The target is a carrier domain-containing protein from Clostridium.

Target sequence: MENDRNNKELIKNEIAEVMDKLFNIQIDEESLDEPLLGKRLKLTARDLVYLYFEIKNIWNINISEESIISGKFHTINSIITLIQEN

Starting binder: QTEKEKKEYEKLKRIVKKYSFAPKGKGSELVADKEEIKALEELLKDPNISPSFRSDLRVHLAILRTFQ

Modelled complex:
């Protein structure tokens, strides 16, 4: 229970650093469920390609075509879930 | 094998760079995305590309196609 909460918090912090590094975007709690391509975060498909490769590089995970098509690469929280699931 | 993968990803980097300079804007960026998709589809026609590269190309395509 506490280890799961700490794991999520660590992943969130590292994603926040990625968002700042790649896109100069500052993440807060309200951002975590915002659509990445929505009005607040305003990423483009090209930005998501860069994000995909950075996440793969940092966490060394497989993100599948099916994850993309089924909408699991849509918000910061959904990406945290993908990372937690390996 | 590793040298082959390096060459594959360098080619991909050049494709990405070519289309990353398209003017921002829904219309012109959408056209650049469609051209990038075509370039990636051509890479996928080669049956001899590395499996990891093929997998990355498919995810790359899925992102561009899904979020147009």
């Amino acid at each position: 229970m506490e280890n799961d909460r700490n794991n999520k918090e660590l992943i969130k912090n590292e994603i926040a650093e990625v968002m700042d590094k790649l896109f100069n975007i500052q993440i807060d709690e309200e951002s975590l469920d915002e659509p990445l391509l929505g009005k607040r975060l305003k990423l483009t498909a090209r930005d998501l390609v860069y994000l995909y490769f950075e996440i793969k590089n940092i966490w060394n995970i497989n993100i599948s075509e099916e994850s993309i098509i089924s909408g699991k690469f849509h918000t910061i929280n959904s990406i945290i879930t993908l990372i937690q699931e390996n | 094998q590793t040298e082959k993968e390096k060459k594959e990803y360098e080619k991909l980097k050049r494709i990405v760079k070519k289309y990353s300079f398209a003017p921002k804007g829904k219309g012109s960026e959408l056209v650049a995305d469609k051209e990038e998709i075509k370039a990636l589809e051509e890479l996928l026609k080669d049956p001899n590309i590395s499996p990891s590269f093929r997998s990355d190309l498919r995810v790359h395509l899925a992102i561009l196609r899904t979020f147009q």

All structures and binding outcomes here were computed, and none was measured in an experiment.

The first step evaluated Asp33Tyr, Arg58Met, Ile63Val and Phe67Val in the binder, and the prediction was strongly unfavorable. Position 33 lost its salt bridge to target Arg46, Val63 no longer reached target Tyr52, and Val67 gave up target Leu37 and Leu48. Both the missing charge and the smaller hydrophobic side chains may have hurt. The starting binder remained the working design.

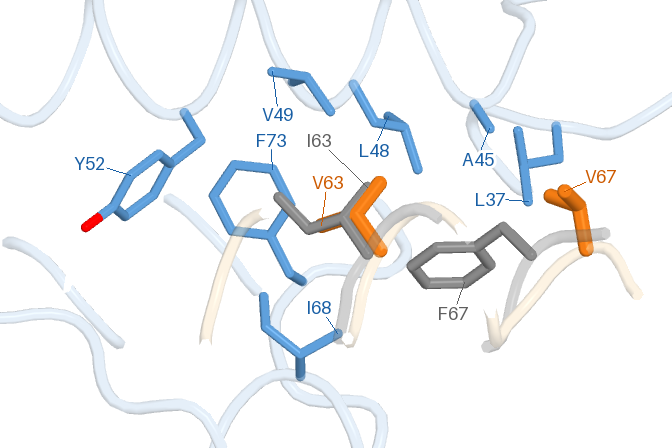
Ile63Val and Phe67Val near target Leu37, Leu48 and Tyr52, with old side chains gray, new ones orange and target residues blue. Here and below, any dashes link polar atoms that lie close in one sampled model; the description keeps to bonds found in a majority of the models.

The variant with Tyr19Gln, Ser20Ala and Phe67Tyr was predicted to be less able to bind. Gln19 still touched target Arg46, but without the earlier backbone hydrogen bond. Tyr67 added contacts with target Ile68 and Phe73 and a hydrogen bond to the Ile68 backbone, so the cost may have lain in the binder's first helix.

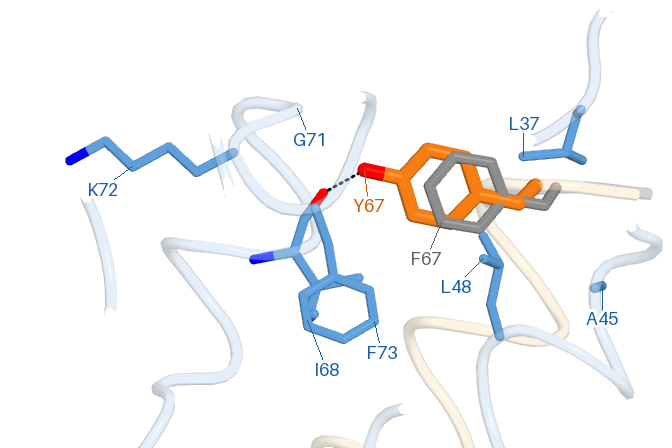
Phe67Tyr beside target Leu37, Ile68 and Phe73.

Given Glu29Tyr, Glu36Ala, Ile63Met and Leu64Asp, predicted binding dropped sharply, and the binder could not be placed reliably. Glu36 had formed a salt bridge with target Arg46, and Leu64 had rested against target Ala45 and Val49. Removing that pairing and bringing a charge to a nonpolar patch were both plausible causes.

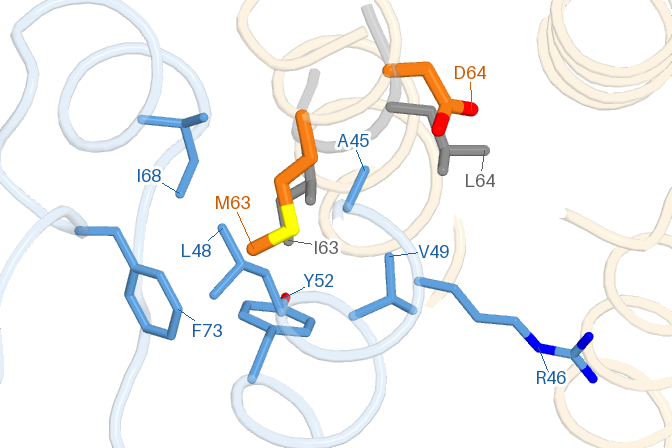
Ile63Met and Leu64Asp with target Ala45, Leu48 and Val49.

Carrying Val59Ile, Ala62Glu and Leu64Phe, the binder was impaired in modelled binding relative to the working design. Ile59 exchanged target Ile68 for Glu65, and Phe64 exchanged target Val49 for Arg46. Glu62 brought a negative charge close to target Glu65, which suggested repulsion where alanine had been neutral.

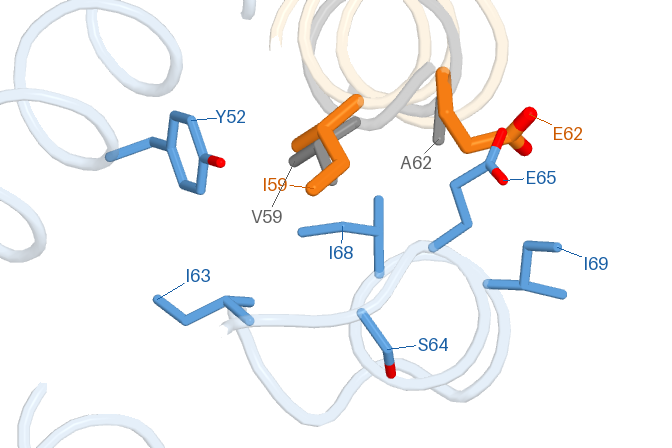
Val59Ile and Ala62Glu near target Tyr52, Glu65 and Ile68.

The next step made Tyr19Phe, Glu36Asp and Leu64Met, and the computed outcome was a decline. Aspartate kept the charge at position 36 but, being shorter, apparently could not sustain the salt bridge to target Arg46. Phe19 lost its backbone hydrogen bond to that arginine, and Met64 left target Val49.

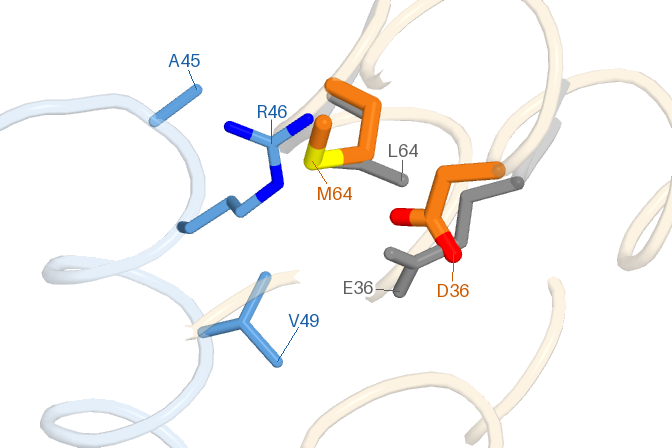
Leu64Met and Glu36Asp with target Ala45, Arg46 and Val49.

Ser20Ala, Glu36Phe, Val59Ala and Phe67Tyr were assessed together, and the prediction was heavily unfavorable. Phe36 lay against target Arg46 but could not pair with its charge, and Ala59 lost target Ser64 and Ile68. The salt bridge from binder Asp56 to target Lys56 also disappeared. New hydrogen bonds from Tyr67 to the target backbone evidently did not compensate.

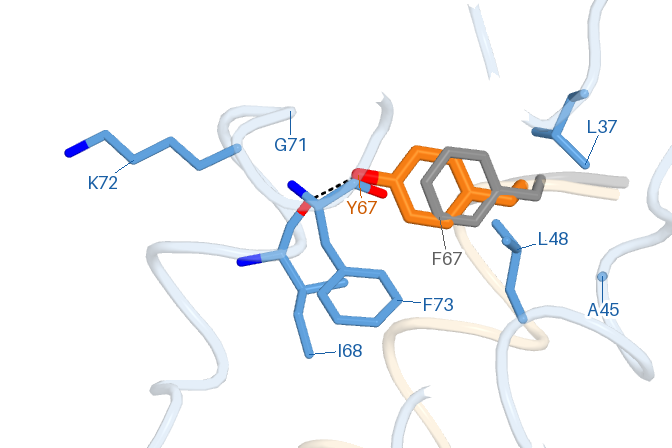
Phe67Tyr among target Leu48, Ile68 and Phe73.

Glu29Leu, Asp33Ser, Glu36Met and Val59Asp were expected to leave the binder far less able to bind, and no dependable model of the complex emerged. Both acids that had paired with target Arg46 were gone. Val59 had sat against target Tyr52 and Ile68, probably a poor setting for a carboxylate, which is costly to strip of water.

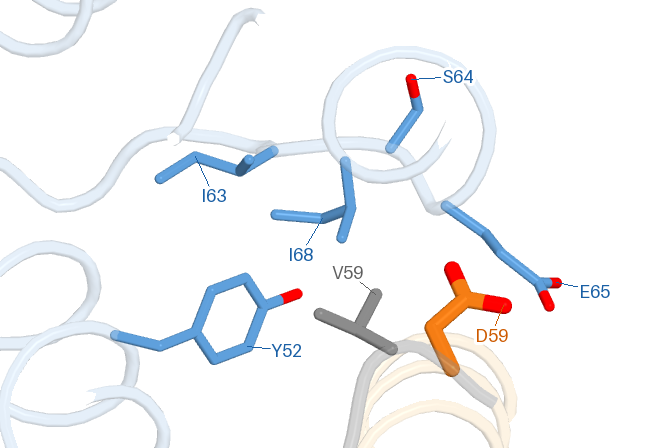
Val59Asp with target Tyr52, Glu65 and Ile68.

With Tyr19Asp, Ser20Leu and Glu36Phe, computed binding fell steeply. Asp19 and Leu20 both touched and hydrogen-bonded to target Tyr50. However, target Arg46 lost its salt bridge from binder position 36 and its backbone hydrogen bonds with positions 19 and 32, which likely outweighed those gains.

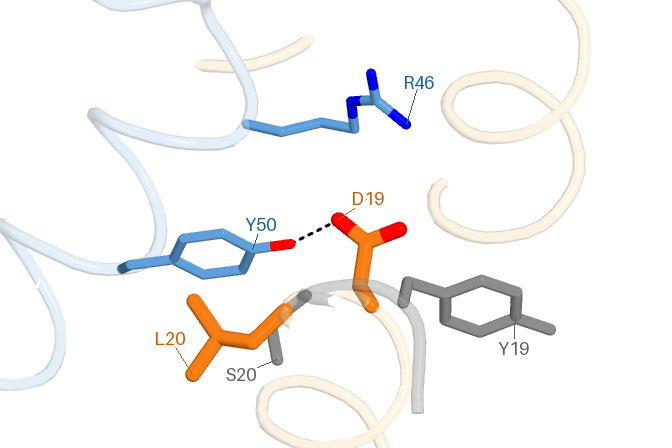
Tyr19Asp and Ser20Leu near target Arg46 and Tyr50, with the old binder laid onto the new pose.

Bearing Lys13Arg, Ala32Leu, Asp56Thr and Phe67Tyr, the binder was predicted to be weaker than the working design. Asp56 had made a hydrogen bond to target Tyr52 and a salt bridge to target Lys56, whereas threonine kept only the contact with target Phe53. Position 32 also lost its backbone bond to target Arg46. These polar losses may have outweighed the bond from Tyr67 to the backbone of target Ile68.

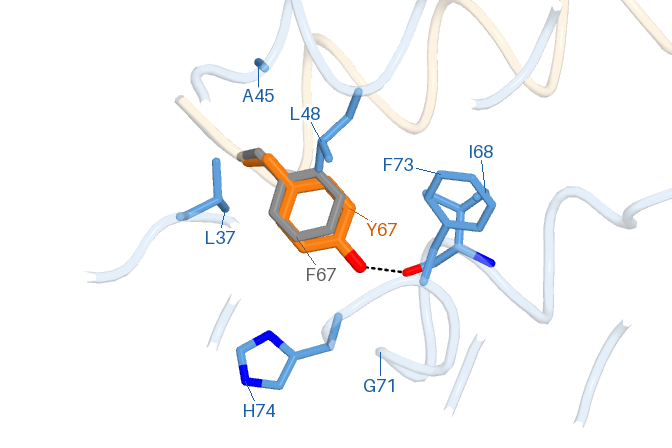
Phe67Tyr beside target Leu37, Leu48 and Ile68.

Lys13Arg, Asp33Asn, Leu64Phe and Phe67Tyr came next, and the predicted outcome was an improvement. Asn33 held target Arg46 by a hydrogen bond instead of a salt bridge. Phe64 kept target Ala45 and Val49 while adding Arg46, Tyr67 added target Ile68, and Arg13 made no lasting contact. Broader aromatic coverage may have helped, although no substitution was isolated. All four entered the working design.

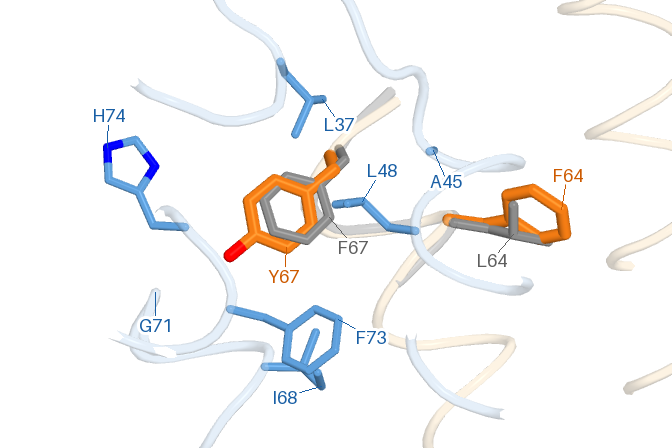
Phe67Tyr and Leu64Phe with target Leu37, Ala45, Leu48 and Ile68.

Asp56Trp, His60Ile, Ile63Val and Thr66Met were evaluated on this new background, and the computed verdict was strongly unfavorable. No reliable placement was found, so only the old contacts offered clues. Tryptophan could not replace the salt bridge from Asp56 to target Lys56, and valine shortened a side chain nestled among target Leu48, Val49, Tyr52 and Ile68.

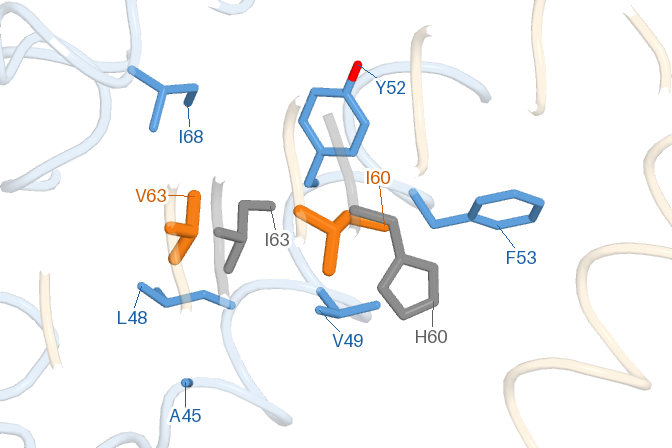
Ile63Val and His60Ile near target Val49, Tyr52 and Ile68.

The variant with Ser20Phe, Glu29Asp, Phe64Met and Tyr67Arg was modelled as much less able to bind. Tyr67 had covered target Leu37, Ala45, Leu48 and Ile68, but arginine made no stable contact, presumably because its charge did not suit that hydrophobic surface. Met64 lost target Arg46, while Phe20 gained target Tyr50.

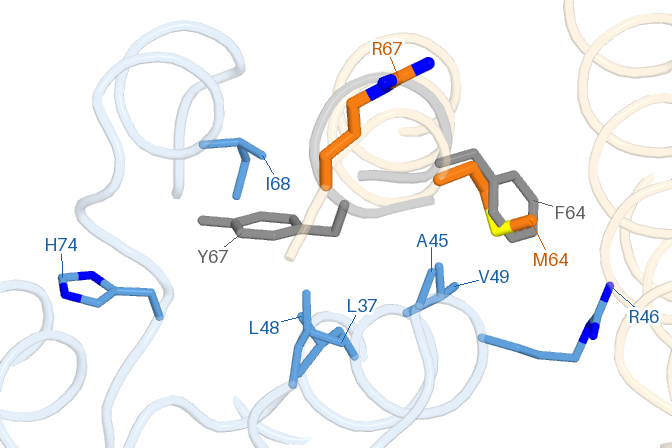
Tyr67Arg and Phe64Met with target Leu37, Arg46 and Leu48.

Given Lys24Leu, Glu36Pro, Ile63Ala and Phe64Lys, predicted binding plunged, and the binder's position became uncertain. The substitutions removed the salt-bridge partners of target Asp47 (Lys24) and Arg46 (Glu36), along with hydrophobic bulk over target Val49. Proline, which lacks a backbone amide hydrogen, may also have disturbed the binder's second helix.

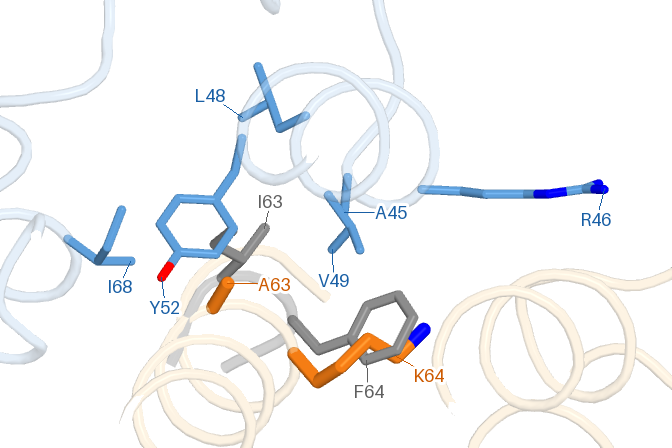
Ile63Ala and Phe64Lys near target Ala45, Arg46 and Val49.

Carrying Ser20Ala, Phe21Ala and Leu61Ile, the binder improved on the working design in predicted binding. Ala20 settled against target Arg46, which serine had only grazed, while positions 21 and 61 had no persistent target contact before or after. Elsewhere, binder Thr66 met target Ile68, and Tyr67 touched target Phe73 and hydrogen-bonded to its backbone, though Tyr19 lost its bond to target Arg46. The benefit may therefore have been partly indirect. All three substitutions were carried forward.

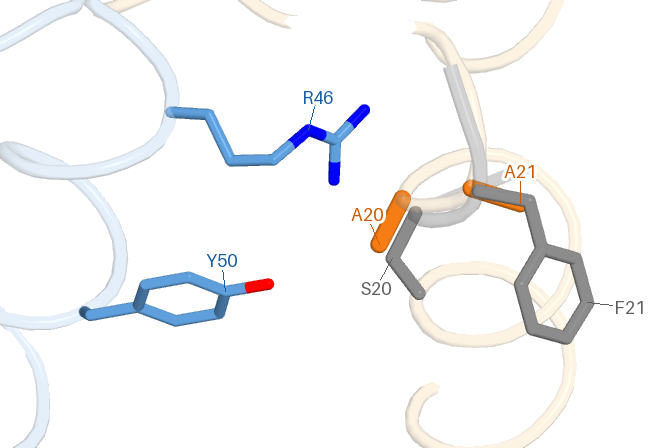
Ser20Ala and Phe21Ala with target Arg46 and Tyr50.

The following step made Glu29Gln, Phe64Met, Tyr67Leu and Gln68Phe, and the computed result was a large decline. Leu67 touched target Leu37 and Ala45 but lost Leu48, Ile68 and Phe73, including the backbone hydrogen bond. Met64 only skimmed the surface that phenylalanine had covered. Hydrophobicity alone seemed insufficient to replace the two rings.

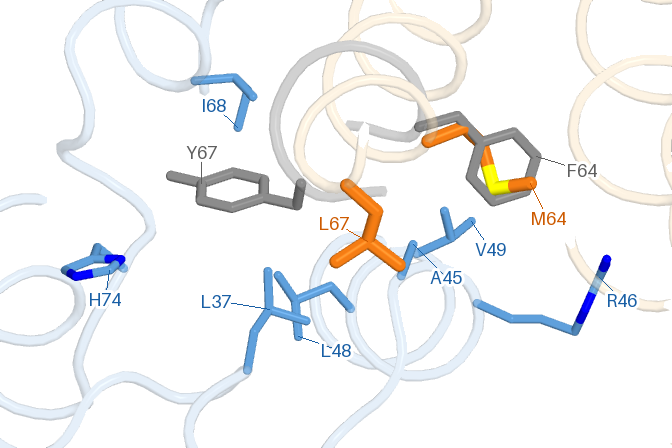
Tyr67Leu and Phe64Met among target Leu37, Ala45, Leu48 and Ile68.

Lys24Tyr, Glu29Pro, Val59Pro and Ile63Val were assessed, and the prediction was markedly unfavorable, with no trustworthy bound arrangement. Tyrosine could not preserve the salt bridge to target Asp47, and both Val59 and Ile63 had contacted target Tyr52 and Ile68. The prolines may also have distorted their helices.

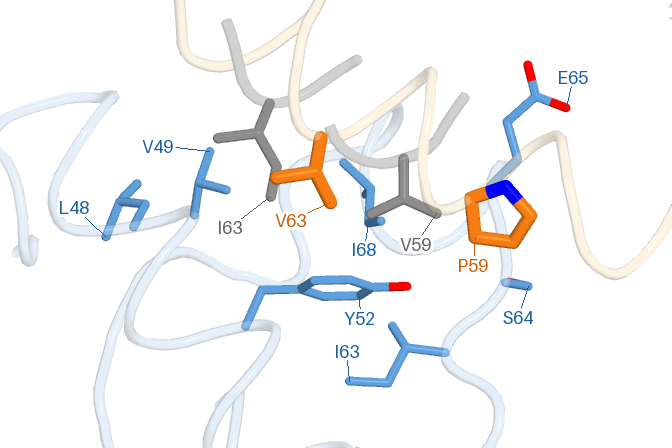
Ile63Val and Val59Pro near target Val49, Tyr52 and Ile68.

Asn33Gln, Arg58Glu and Phe64Tyr were predicted to leave the binder less able to bind. Gln33 lost the hydrogen bond to target Arg46, although Tyr64 formed one. Glu58 placed a like charge near target Glu65, and binder Tyr67 no longer nestled against target Phe73. Any of these setbacks could have contributed.

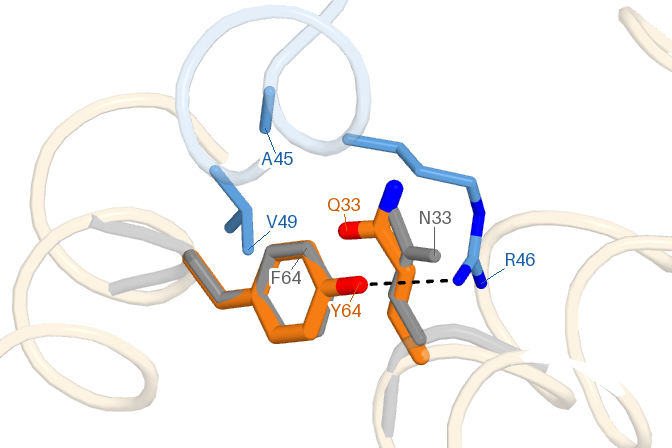
Phe64Tyr and Asn33Gln with target Ala45, Arg46 and Val49.

The best design overall carried Lys13Arg, Ser20Ala, Phe21Ala, Asp33Asn, Leu61Ile, Leu64Phe and Phe67Tyr. It was predicted to bind far better than the starting binder, and its interface was modelled with confidence.

Final sequence: QTEKEKKEYEKLRRIVKKYAAAPKGKGSELVANKEEIKALEELLKDPNISPSFRSDLRVHIAIFRTYQ

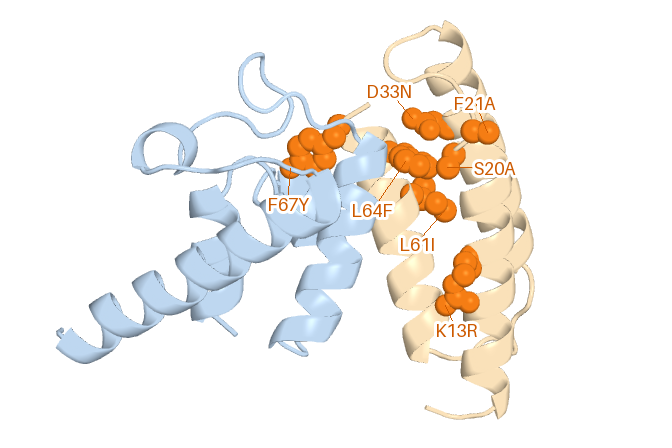
The final complex, with the target pale blue, the binder pale orange and side chains that differ from the start as orange spheres.

Because substitutions always came in groups, the preferences of single positions remained inferences. The predictions favored a binder whose third helix covered the target's hydrophobic surface, with Val59 and Ile63 against target Tyr52 and Ile68, and Phe64 over target Ala45, Arg46 and Val49. Position 67 appeared to need an aromatic ring to span target Leu37 and Leu48, and tyrosine could also bond to the target backbone, although it did not rescue every combination.

Around that core, the predictions favored matched polar partners: binder Glu36 and a short hydrogen-bonding residue such as Asn33 for target Arg46, binder Asp56 for target Tyr52 and Lys56, and binder Lys24 for target Asp47. They went against variants that replaced binder Glu36 or Asp56, shrank position 59 or 63, put charges at 59, 64 or 67, set acids near target Glu65, or introduced prolines into the binder's helices.